# Tuning a minibinder against bacterial transaldolase

How does a small protein grip a surface where oily side chains, charges and exposed backbone sit close together? Covering nonpolar groups is generally favorable, but covering polar ones costs them their hydrogen bonds to water. This site on bacterial transaldolase poses that problem to a helical minibinder of 65 residues.

Target sequence: MKIFSTAPEGNELAQYVGVDYIKLSISTIESVTDWMKKNDNIAQPLLANIDILLMISHKYTTDANLLLEKRKIQEWKQVFNDWFTRCESKIPAKYRDGIKENGDALFEELEQYGQ

Starting binder: SYELTEREEELVELLGVRLQKKLKKRGINMTPEEAIDLVRPIWQKAEEDEDNDEEFIALMQFLQQ

All structures and outcomes here are computed predictions, with no affinity measurements behind them. Each step tries one or more replacements on the template, meaning the best design so far.

## Step 1: E8Q

Problem: In the model, does E8Q tighten or loosen the complex?

Solution: It tightens it, and the variant becomes the template. On the binder's first helix, E8 sits near the target's E12, another negative charge. Glutamine is similar in size but neutral, and hydrogen-bonds to E12. Trading repulsion for attraction probably explains the gain, even though binder E47 loses its salt bridge to target K2.

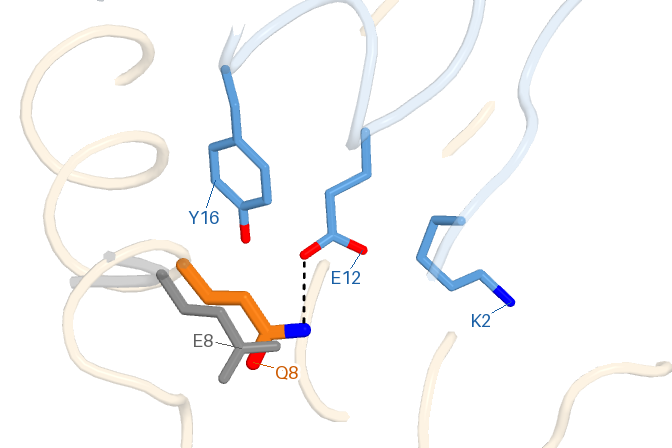
E8Q near target K2, E12 and Y16, with the old side chain gray, the new one orange and target residues blue. In every panel, a dashed line is a polar contact in that particular model; the text goes by what most predictions agree on, which may be fewer bonds.

## Step 2: A46S, F56R and Q64S

Problem: Would A46S, F56R and Q64S together leave predicted binding any different from the template's?

Solution: Yes, weaker, so they are dropped. In the third helix, R56 brings a charge against the target's nonpolar F4, while S64 loses glutamine's hydrogen bonds to target K59 and T61. In the second, S46 touches target K2 without alanine's backbone hydrogen bond. Any of these could contribute.

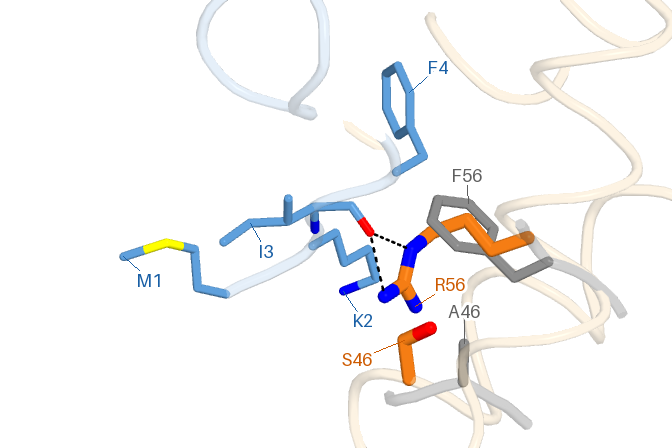
F56R and A46S beside target M1, K2, I3 and F4.

## Step 3: W43Y

Problem: True or false: W43Y would outperform the template in predicted binding?

Solution: False, it falls far short, and W43 stays. This second-helix tryptophan lies against target K2 and E12. Tyrosine's smaller ring may fill the space poorly, but the variant cannot be placed reliably on the target, so its contacts are unknown.

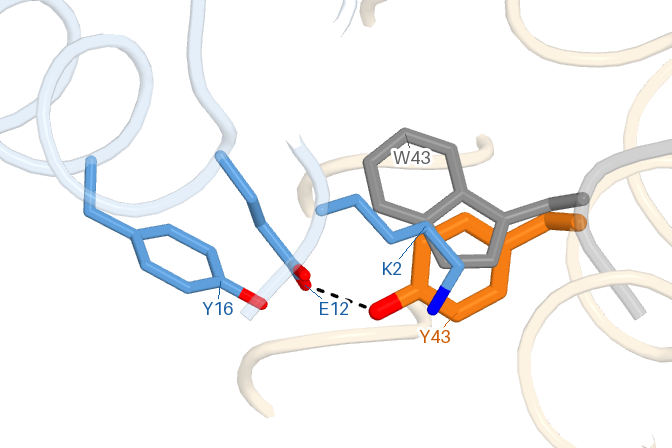
W43Y with target K2, E12 and Y16.

## Step 4: E13Q

Problem: Does E13Q reduce the binder's predicted affinity?

Solution: No, it leaves it about as is, and the template keeps E13. Both side chains only graze target L66 from the first helix, so the charge appears to matter little.

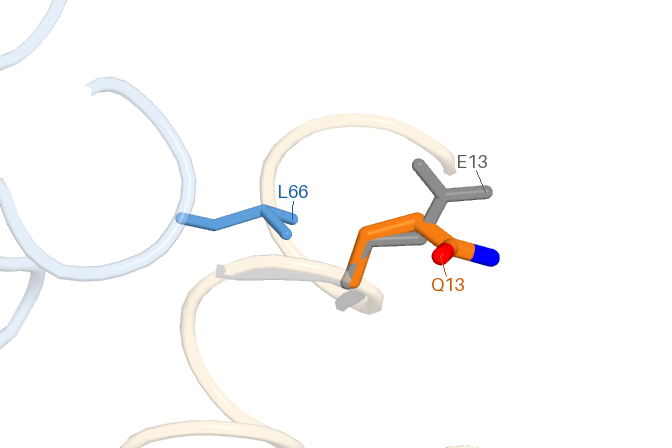
E13Q beside target L66.

## Step 5: T5L

Problem: Does T5L bring about stronger modelled binding than the template's?

Solution: No, it weakens, so T5 remains. This loop threonine brushes target Y16, whereas leucine finds no lasting partner. Binder A46 and Q64 also lose hydrogen bonds elsewhere, but the local contacts do not explain the result.

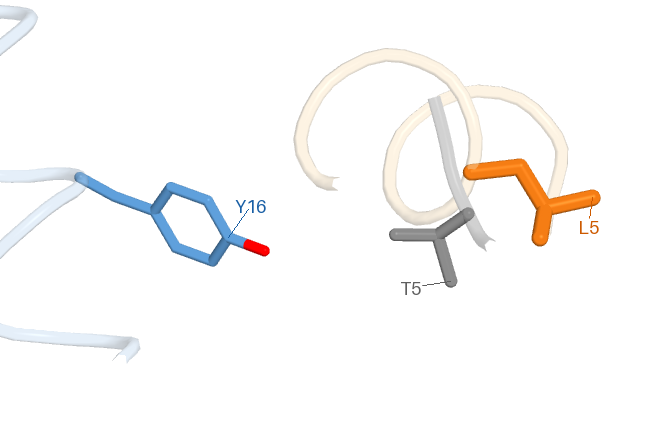
T5L near target Y16.

## Step 6: R7M

Problem: Would R7M be a gain or a loss for predicted binding?

Solution: A loss, and R7 is kept. From the first helix, arginine rests on target Y16 and forms a salt bridge with target D20. Methionine preserves only the Y16 contact, pointing to the missing charge pair as the cost.

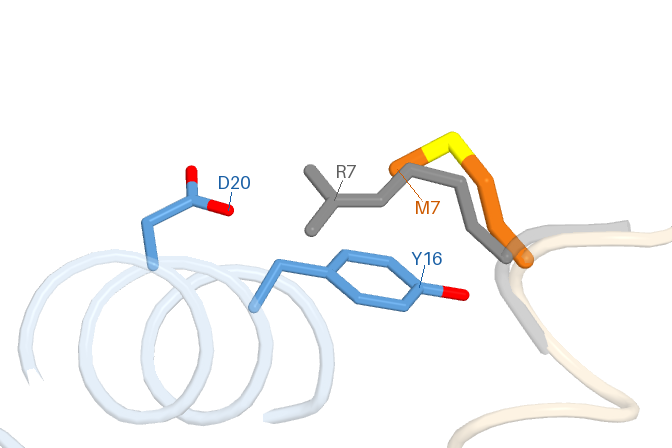
R7M with target Y16 and D20.

## Step 7: K21M

Problem: Does K21M tighten or loosen the computed complex?

Solution: It loosens it and is discarded. K21, on the first helix, hydrogen-bonds to the target's N65 and G114 backbone. Methionine cannot replace those bonds and scarcely reaches N65. That apparently outweighs relief from the like charge of target K70.

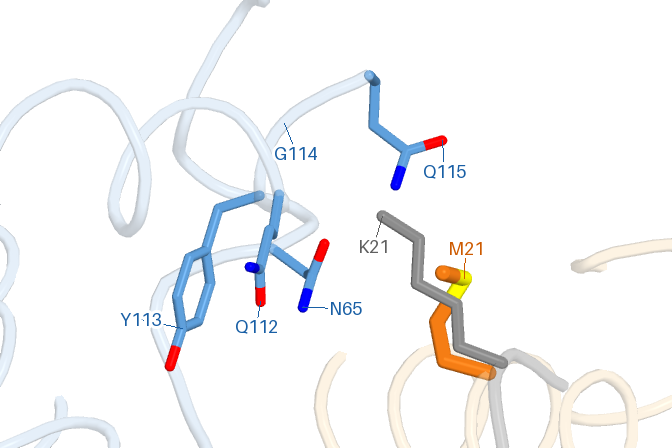
K21M among target N65, Y113 and G114.

## Step 8: R7V

Problem: Would R7V be expected to bind any differently from the template?

Solution: Yes, far more weakly, so R7 stays. The model finds no dependable binding arrangement. Valine cannot form arginine's salt bridge to target D20; being short and branched, it may also miss target Y16 and suit the helix poorly.

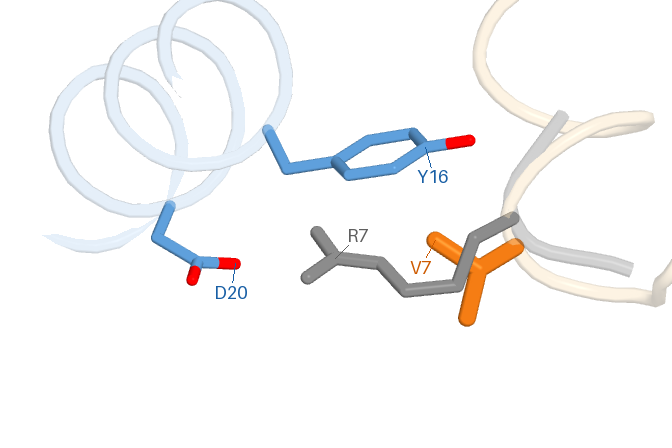
R7V beside target Y16 and D20.

## Step 9: L15Q, R18K and K21R

Problem: True or false: L15Q, R18K and K21R together would beat the template in predicted binding?

Solution: True, by a wide margin, and all three first-helix replacements enter the template. Binder Q15 adds a hydrogen bond to target T61, where leucine offered only packing. K18 gives up arginine's salt bridge to target D63 and its bond to the T61 backbone, bonding instead to the backbone of target S57 and Y60. R21 takes over the D63 salt bridge and lies against target N65 and Y113. The polar partners seem better matched, though this step cannot apportion the credit.

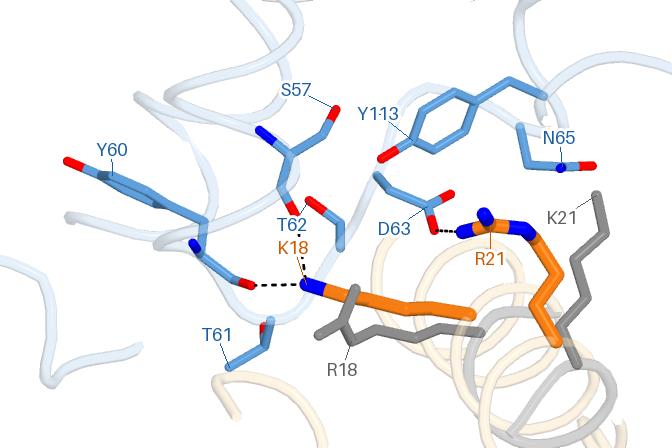
R18K and K21R with target S57, Y60, D63, N65 and Y113.

## Step 10: Q8Y, Q15S and Q64Y

Problem: Do Q8Y, Q15S and Q64Y reduce predicted affinity?

Solution: Yes, sharply, and none is kept. These binder glutamines hydrogen-bond to the target's E12, T61 and K59 backbone, respectively. Tyrosines may be too bulky and serine too short, but without a trustworthy modelled complex the cause remains open.

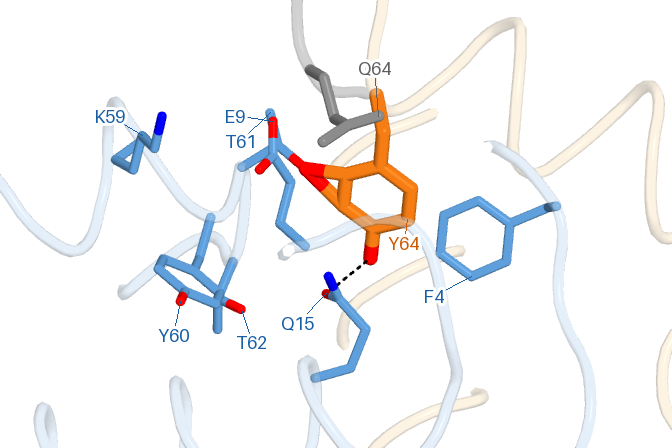
Q64Y near target F4, K59, Y60 and T61.

## Step 11: E13Q

Problem: Does E13Q produce stronger predicted binding on the current template?

Solution: No, the two roughly match, and E13 stays. Glutamate now rests against target L66 while glutamine only skims it, a difference that seems unimportant.

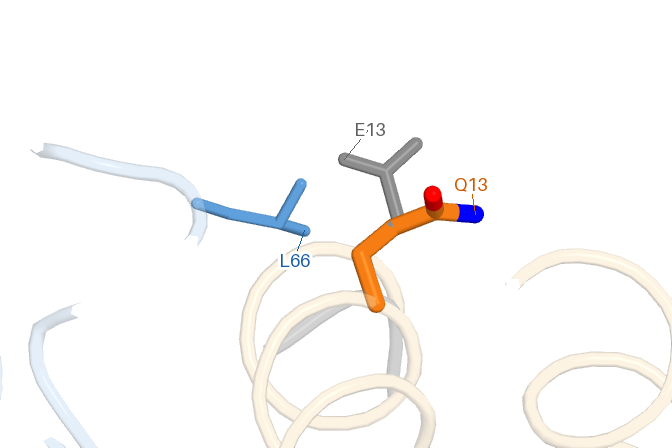
E13Q next to target L66.

## Step 12: E50P

Problem: Would E50P be a gain or a loss for modelled binding?

Solution: Neither, so the template is unchanged. Both residues hardly touch target K2. Proline restricts the backbone, but this binder loop apparently accommodates it.

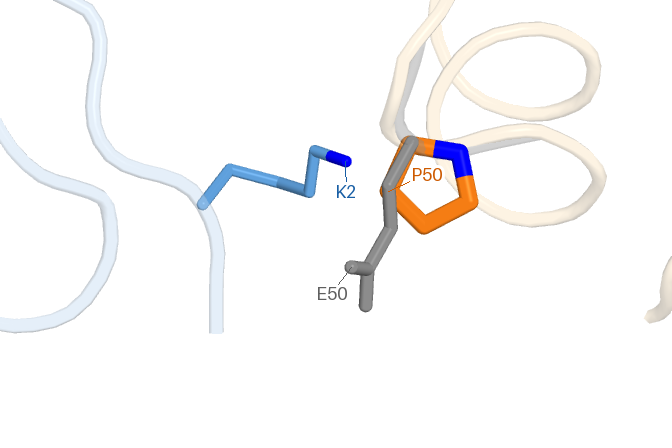
E50P near target K2.

## Step 13: Q15L

Problem: In the model, does the binder replacement Q15L tighten or loosen the complex?

Solution: It loosens it greatly, so glutamine stays. Leucine still touches target T61 but cannot hydrogen-bond to it through its side chain. Binder K18 also shifts from the backbone of target S57 and Y60 to that of T61. This reversal isolates part of step 9, suggesting that glutamine matters here both for its own bond and for positioning K18.

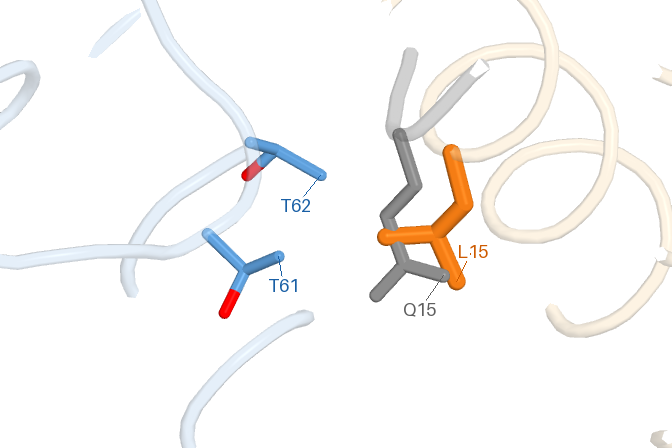
Q15L against target T61 and T62.

## Step 14: Q64N

Problem: Would Q64N change how strongly the design is predicted to bind?

Solution: Yes, it binds more weakly in the model, and Q64 remains. Glutamine reaches the target's K59 backbone while leaning on T61. Asparagine, a carbon shorter, bonds to the T61 backbone instead, so reach appears to matter even with the same amide group.

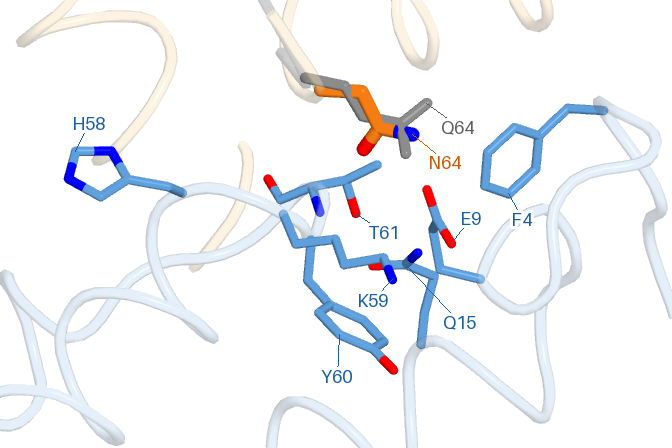
Q64N near target K59, Y60 and T61.

## Step 15: V17F, R21Q and M60I

Problem: True or false: V17F, R21Q and M60I together would surpass the template in computed binding?

Solution: False, they do far worse and are dropped. Q21 loses the salt bridge to target D63 and the contact with Y113. F17 keeps target L66 but trades N65 for Q115, while I60, like methionine, touches target F4 and T61 from the third helix. Losing arginine is a plausible cause, though it is not isolated.

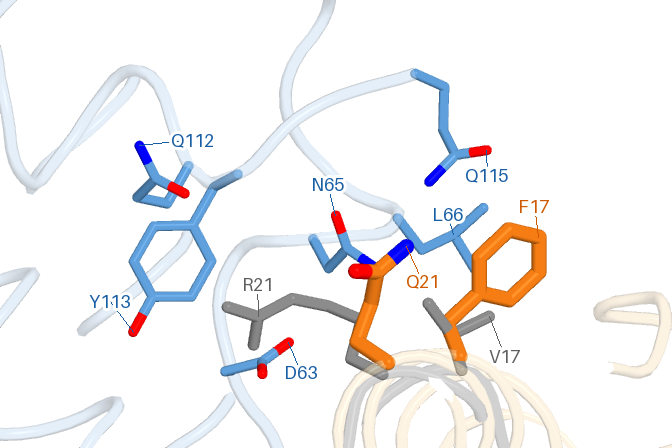
R21Q and V17F among target D63, N65, L66, Y113 and Q115.

## Step 16: V17A

Problem: Does V17A reduce the binder's predicted affinity?

Solution: No, it raises it, and A17 joins the template. Valine sits against target N65 and L66 from the first helix. Alanine keeps the L66 contact, and its backbone hydrogen-bonds to N65. New hydrogen bonds also link binder Q20 to target N65 and binder K25 to target Q112. The smaller side chain may let the helix settle closer.

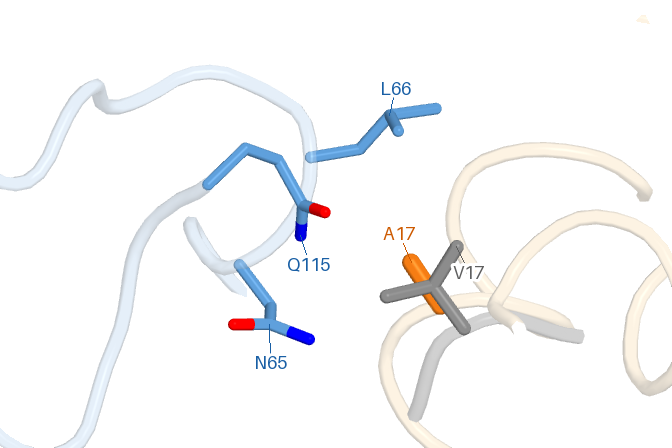
V17A with target N65, L66 and Q115.

## The resulting design

The best design carries E8Q, L15Q, V17A, R18K and K21R. It is predicted to bind far better than the starting binder, with a confidently modelled interface.

Final binder: SYELTERQEELVELQGAKLQRKLKKRGINMTPEEAIDLVRPIWQKAEEDEDNDEEFIALMQFLQQ

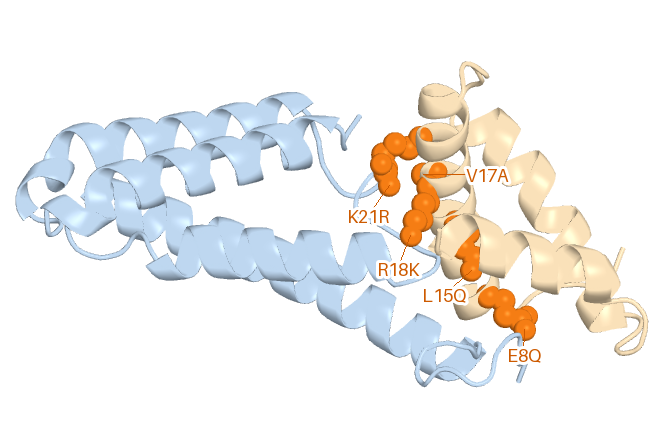
The final complex, with the target pale blue, the binder pale orange and side chains that differ from the start as orange spheres.

## What this target wants from a binder

The predictions favor a first helix with well-matched polar groups: arginine at 7 for target D20, neutral glutamine at 8 for target E12, and glutamine at 15 for target T61. Binder K18 and R21, introduced together with that last glutamine, engage the target's backbone and D63. Position 17 favors small alanine over valine.

On the other helices, the predictions favor tryptophan's broad ring at 43 and glutamine's reach at 64. Binder L14 covers target V19, L66 and L67, and binder F56, I57 and M60 gather around target F4, although none of these nonpolar positions is tested alone.

The models argue against placing an acid beside target E12, swapping the polar side chains at binder positions 7, 15 and 21 for oily ones, or shrinking those at 43 and 64.